The target was a bacterial cytoplasmic protein, possibly represented here by a single domain, and the binder was a nanobody. Residues are numbered sequentially along each chain, not by an antibody scheme.

Target sequence: MEIKKASEYSIYNMAELANSILAGCYYCKSIFNASEIKETTDDGKTALCPKCGIDSVLPESSPFQLNSETLTALNKFWF

Starting nanobody: DVQLVESGGGLVQPGGSLRLSCAASESIASISRLAWYRQGPGEQRELVAVIYSGGRTVYADSVKGRFTISRDNAKNMVYLLMSNLRPEDTAVYYCNRWAYAPWGQGTQVTVSS

The target's site was formed mostly by loops, which supplied Ile11, Tyr27, the polar stretch from Glu39 to Asp42, Thr46, Leu48, the segment from Cys52 to Asp55, and Phe79. Lys76, Phe77 and Trp78 were helical. All structures and binding changes described here were predicted by computation, not observed in experiments. Each candidate was built from, and compared with, the best design up to that point, termed the working design.

## Candidate 1: Y52K

Predicted binding of the target after Y52K deteriorated. The binder's Tyr52, in CDR2, had rested against the target's Thr41, Leu48 and Asp55, hydrogen bonding to both the side chain and backbone of the aspartate. The variant could not be placed reliably on the target. Lysine offered a complementary charge, but probably could not reproduce the ring's fit. The substitution was dropped.

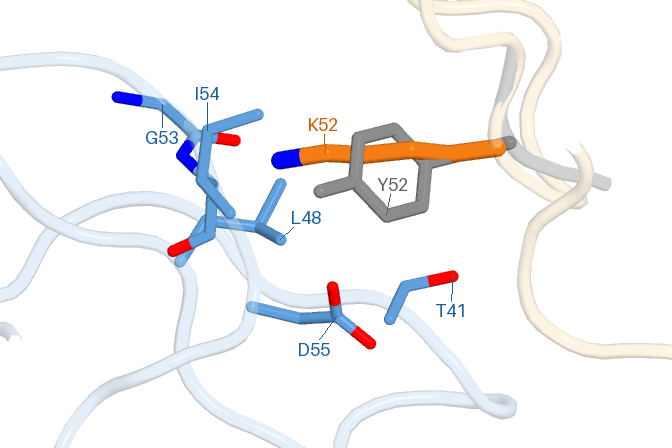
Y52K laid onto the earlier pose near Thr41, Leu48 and Asp55, with the old side chain gray, the new one orange and target residues blue. Here and below, any dashes link polar atoms that lie close in one sampled model; a bond that most other predictions lack is treated as absent in the text.

## Candidate 2: R56G and W98F

Placed together in the working design, R56G and W98F seemed unfavorable to predicted binding. Arg56 in CDR2 had formed a salt bridge with the target's Glu39 and a hydrogen bond to the Gly53 backbone, while Trp98 in CDR3 had lain against the target's Ser7, Ile11 and Trp78. One side chain was removed and the other shrunk, leaving the binding mode uncertain. Neither could be blamed individually, and neither was kept.

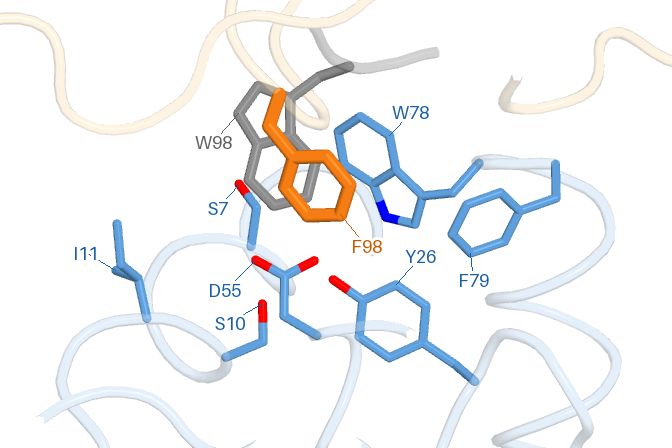
W98F shown with target residues including Ser7, Ile11, Asp55 and Trp78.

## Candidate 3: V50M

When V50M was examined, predicted binding was diminished. Val50 in CDR2 had made a hydrophobic contact with the target's Ile54, and no dependable complex emerged with methionine. Since both side chains are nonpolar, the longer, more flexible shape was the likelier problem. Valine stayed.

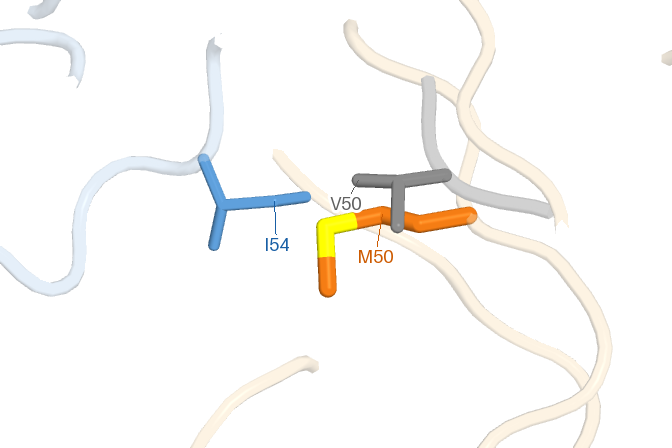
V50M shown beside the target's Ile54.

## Candidate 4: R33N and Y100F

The pairing of R33N with Y100F appeared to hurt modelled binding. Arg33 in CDR1 had formed a salt bridge with the target's Asp55, and Tyr100 in CDR3 had leaned on the target's Phe77 and Trp78. The variant's position was unresolved. Asparagine gave up a charge whereas phenylalanine preserved the ring, making R33N the more plausible cause, although the pair could not establish this. Both were discarded.

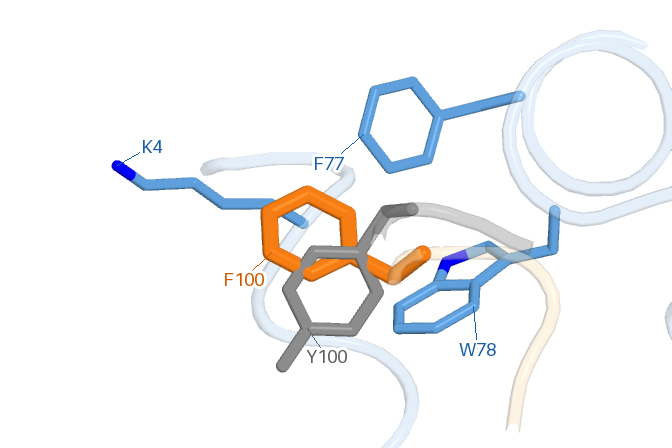
Y100F shown with the target's Lys4, Phe77 and Trp78.

## Candidate 5: W98R

It seemed that W98R left predicted affinity higher. Arginine at this CDR3 position gave up tryptophan's contacts with the target's Ser7 and Trp78, kept the one with Ile11, and formed salt bridges with Asp42 and Asp55. Pairing with these acids apparently outweighed the lost aromatic surface. This candidate became the working design.

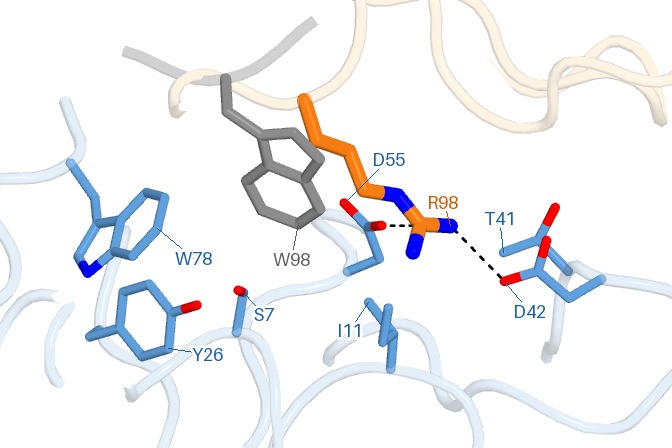
W98R shown with target residues including Ile11, Asp42, Asp55 and Trp78.

## Candidate 6: R33P and Y52H

After R33P and Y52H, computed binding deteriorated sharply. The binder's Arg33 and Tyr52 had both engaged the target's Asp55, by salt bridge and hydrogen bonding respectively. Proline lacks the charge and histidine the reach of the residue each replaced, which may explain why no convincing complex was found. Their effects were inseparable, and both were rejected.

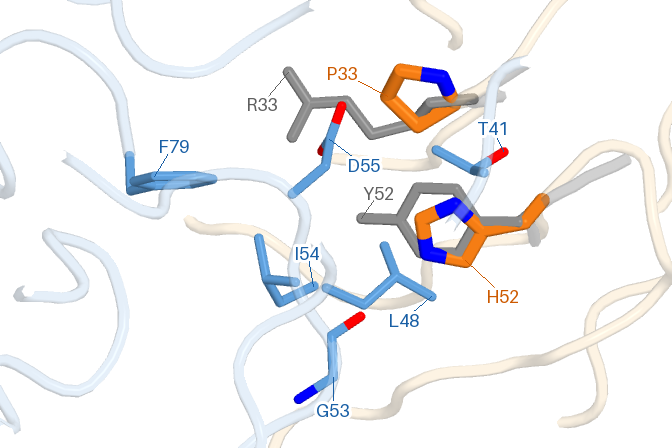
Y52H and R33P laid onto the earlier pose near the target's Thr41, Leu48, Asp55 and Phe79.

## Candidate 7: R33E

In the working design, R33E appeared strongly unfavorable to predicted binding. The binder's Arg33 had lain against the target's Asp55 and paired with its charge. Glutamate would instead present one acid to another, and repulsion plausibly compounded the loss of the salt bridge. The model could not settle on an arrangement, and arginine was retained.

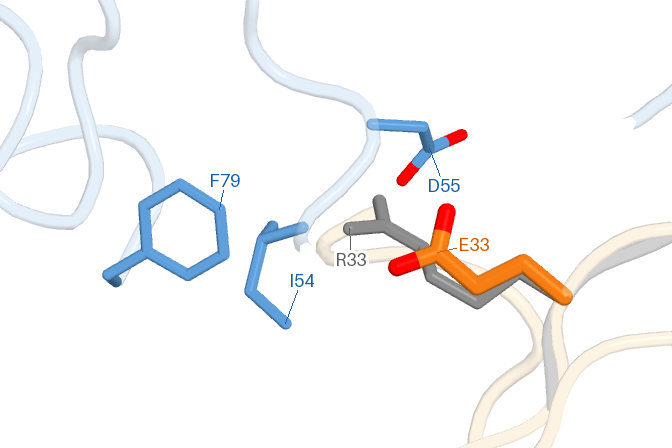
R33E laid onto the earlier pose near the target's Ile54, Asp55 and Phe79.

## Candidate 8: R98K

The next substitution was R98K, which greatly diminished expected binding. The binder's Arg98 had touched the target's Ile11 and bridged Asp42 and Asp55, whereas lysine held no lasting contact. Positive charge alone was therefore insufficient. Arginine's longer reach and broad guanidinium group were probably needed to span the two acids, and it remained in place.

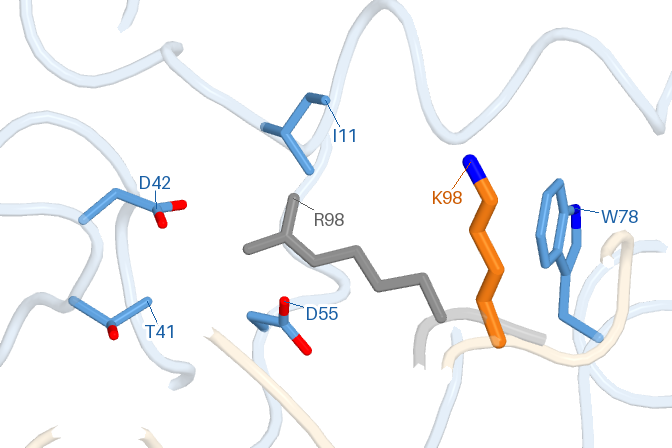
R98K shown with target residues including Ile11, Asp42 and Asp55.

## Candidate 9: Y52A

Y52A seemed to hurt predicted binding severely. Alanine removed both the ring that had met the target's Thr41 and Leu48 and the hydroxyl available to Asp55, and the binder could no longer be positioned with confidence. As alanine is too small to cause crowding, the result suggested that tyrosine made a substantial contribution of its own. Tyr52 was kept.

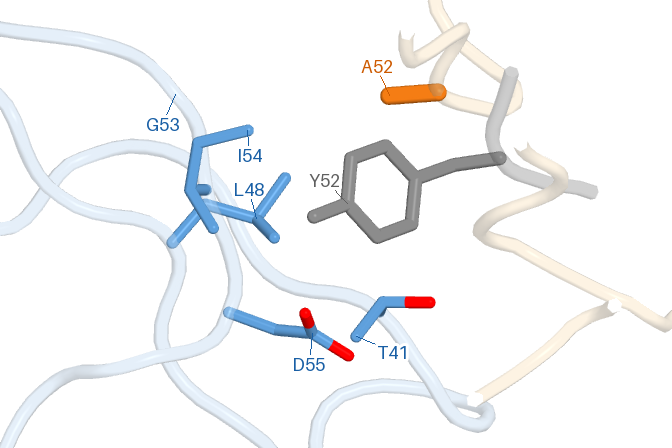
Y52A shown with target residues including Thr41, Leu48 and Asp55.

## Candidate 10: R56Q

R56Q appeared to leave modelled affinity higher. The binder's Arg56 had formed a salt bridge with the target's Glu39. Glutamine instead hydrogen bonded to the backbone of Thr40 and settled against Leu48. A shorter, neutral side chain may have fitted this loop more closely, while still offering polar and nonpolar contacts that glycine could not. R56Q joined W98R in the working design.

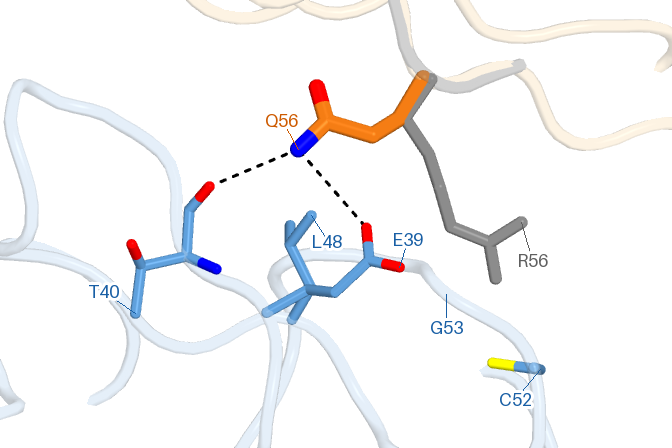
R56Q shown with target residues including Glu39, Thr40 and Leu48.

## Candidate 11: S53M

Predicted binding after S53M deteriorated markedly. Ser53 in CDR2 had only grazed the target's Thr41, yet methionine left the complex poorly defined. So light a contact did not explain the loss, although a bulky hydrophobic group may have been hard to accommodate beside this polar loop. Serine was retained.

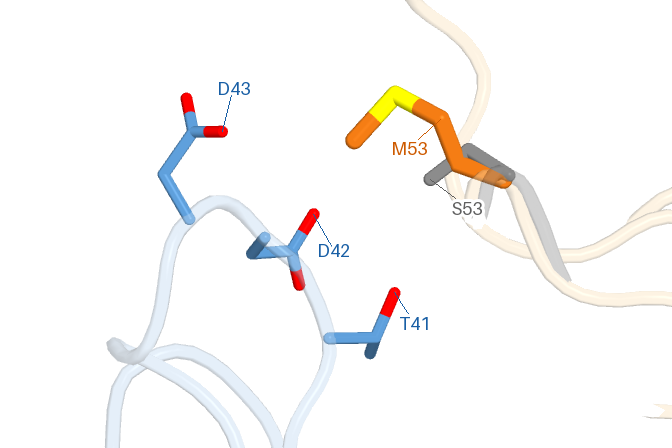
S53M laid onto the earlier pose near the target's Thr41, Asp42 and Asp43.

## Candidate 12: S32N and Y52L

Introduced together, S32N and Y52L seemed highly unfavorable to computed binding. Ser32 in CDR1 had hydrogen bonded to the target's Thr41, which the binder's Tyr52 also touched. Asparagine lengthened the former side chain, and leucine could not supply tyrosine's hydrogen bonds to Asp55. No trustworthy orientation resulted. The loss was consistent with earlier changes at position 52, but the share due to S32N was unknown. Neither was adopted.

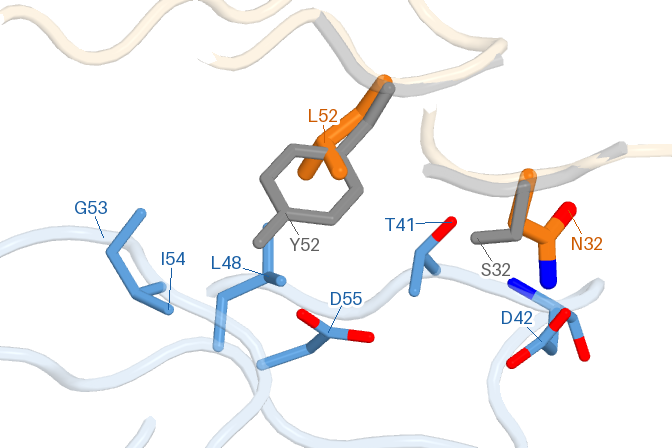
Y52L and S32N laid onto the earlier pose near the target's Thr41, Asp42, Leu48 and Asp55.

## Candidate 13: S53L and V58F

S53L and V58F were examined jointly, and predicted binding was much diminished. Val58 in CDR2 had contacted the target's Gly53 and Ile54, whereas phenylalanine met Tyr27, Cys52 and Ile54. The binder's Leu53 did not maintain serine's faint contact with Thr41. Bulk at position 53 may have been costly, as with methionine, but the effect of V58F was not isolated. Both were set aside.

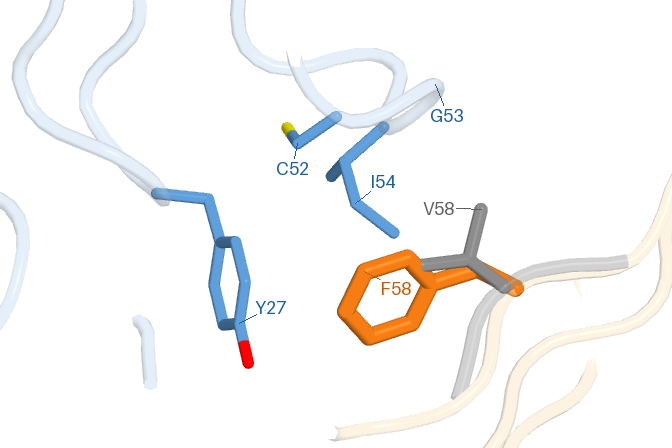
V58F shown with the target's Tyr27, Cys52, Gly53 and Ile54.

## Candidate 14: Y52F

Y52F appeared to harm expected binding considerably. Phenylalanine preserved the ring that had faced the target's Thr41 and Leu48, removing only the hydroxyl, yet the model found no secure placement. This was the clearest indication that tyrosine's hydrogen bonding to the target's Asp55 mattered. The working design was unchanged.

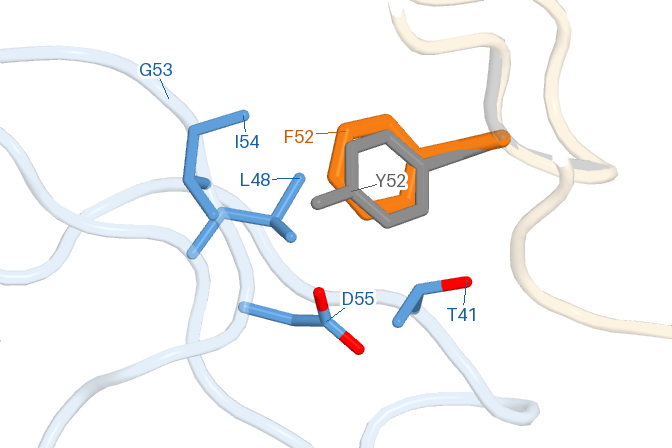
Y52F laid onto the earlier pose near the target's Thr41, Leu48 and Asp55.

## Candidate 15: R33Y

It seemed that R33Y left predicted affinity lower. Tyrosine only brushed the target's Asp55 and Phe79, and the former salt bridge to Asp55 was gone. The binder's Arg98 also lost its bridge to the target's Asp42, suggesting that Arg33 helped to hold the wider charged network in position. Arg33 was kept.

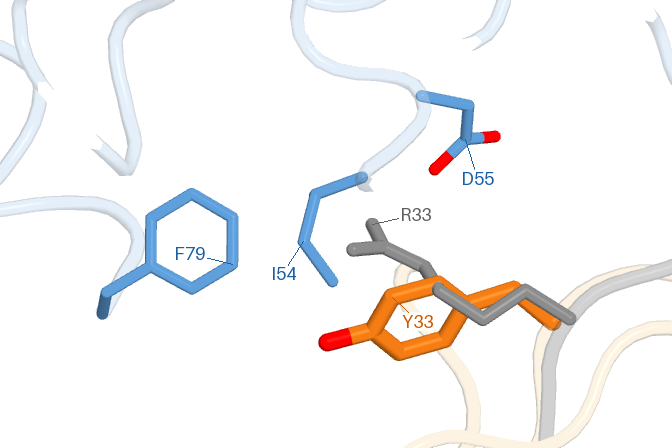
R33Y shown with the target's Ile54, Asp55 and Phe79.

## Candidate 16: Y100P and A101G

With Y100P and A101G, predicted binding improved. Neither CDR3 residue had made a persistent contact in the working design, Tyr100 having lost those it held at the start. Proline lay against the target's Phe77 and Trp78, while Gly101 remained unengaged. Proline's ring commonly stacks well on aromatic faces, and glycine may have eased the loop's conformation, but credit could not be divided between them. Both were carried forward.

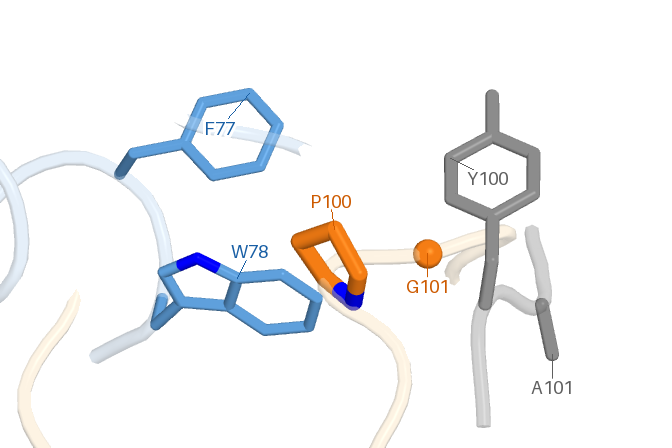
Y100P and A101G beside the target's Phe77 and Trp78, with the old binder laid onto the new pose.

## The resulting design

The best design overall combined R56Q, W98R, Y100P and A101G. It was predicted to bind far better than the starting nanobody, and its interface was modelled with confidence.

Final nanobody: DVQLVESGGGLVQPGGSLRLSCAASESIASISRLAWYRQGPGEQRELVAVIYSGGQTVYADSVKGRFTISRDNAKNMVYLLMSNLRPEDTAVYYCNRRAPGPWGQGTQVTVSS

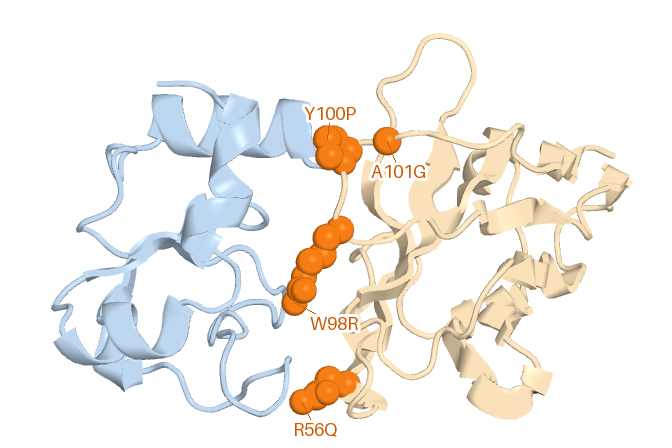
The final complex, with the target pale blue, the binder pale orange and side chains that differ from the start as orange spheres.

## What the predictions favored

The predictions favored a binder organized around the target's Asp55, with Arg33 forming a salt bridge to it, Tyr52 hydrogen bonding to it, and Arg98 linking it to Asp42. Along the target's polar loop, they favored a neutral amide at binder position 56, which in the final model hydrogen bonded to Glu39 and the Thr40 backbone, while Ser32 bonded to Thr41.

Nonpolar contacts completed the interface. The binder's Val50 and Val58 met Ile54, framework Leu47 (never varied) met Tyr27 and Phe79, and Pro100, accompanied by Gly101, met Phe77 and Trp78.

The predictions argued against an acidic or neutral residue at binder position 33, methionine at 50, and large hydrophobic side chains at 53. Even the conservative exchanges Y52F and R98K were heavily penalized, suggesting that this target required the precise hydrogen-bonding groups of tyrosine and arginine, beyond mere aromaticity or charge.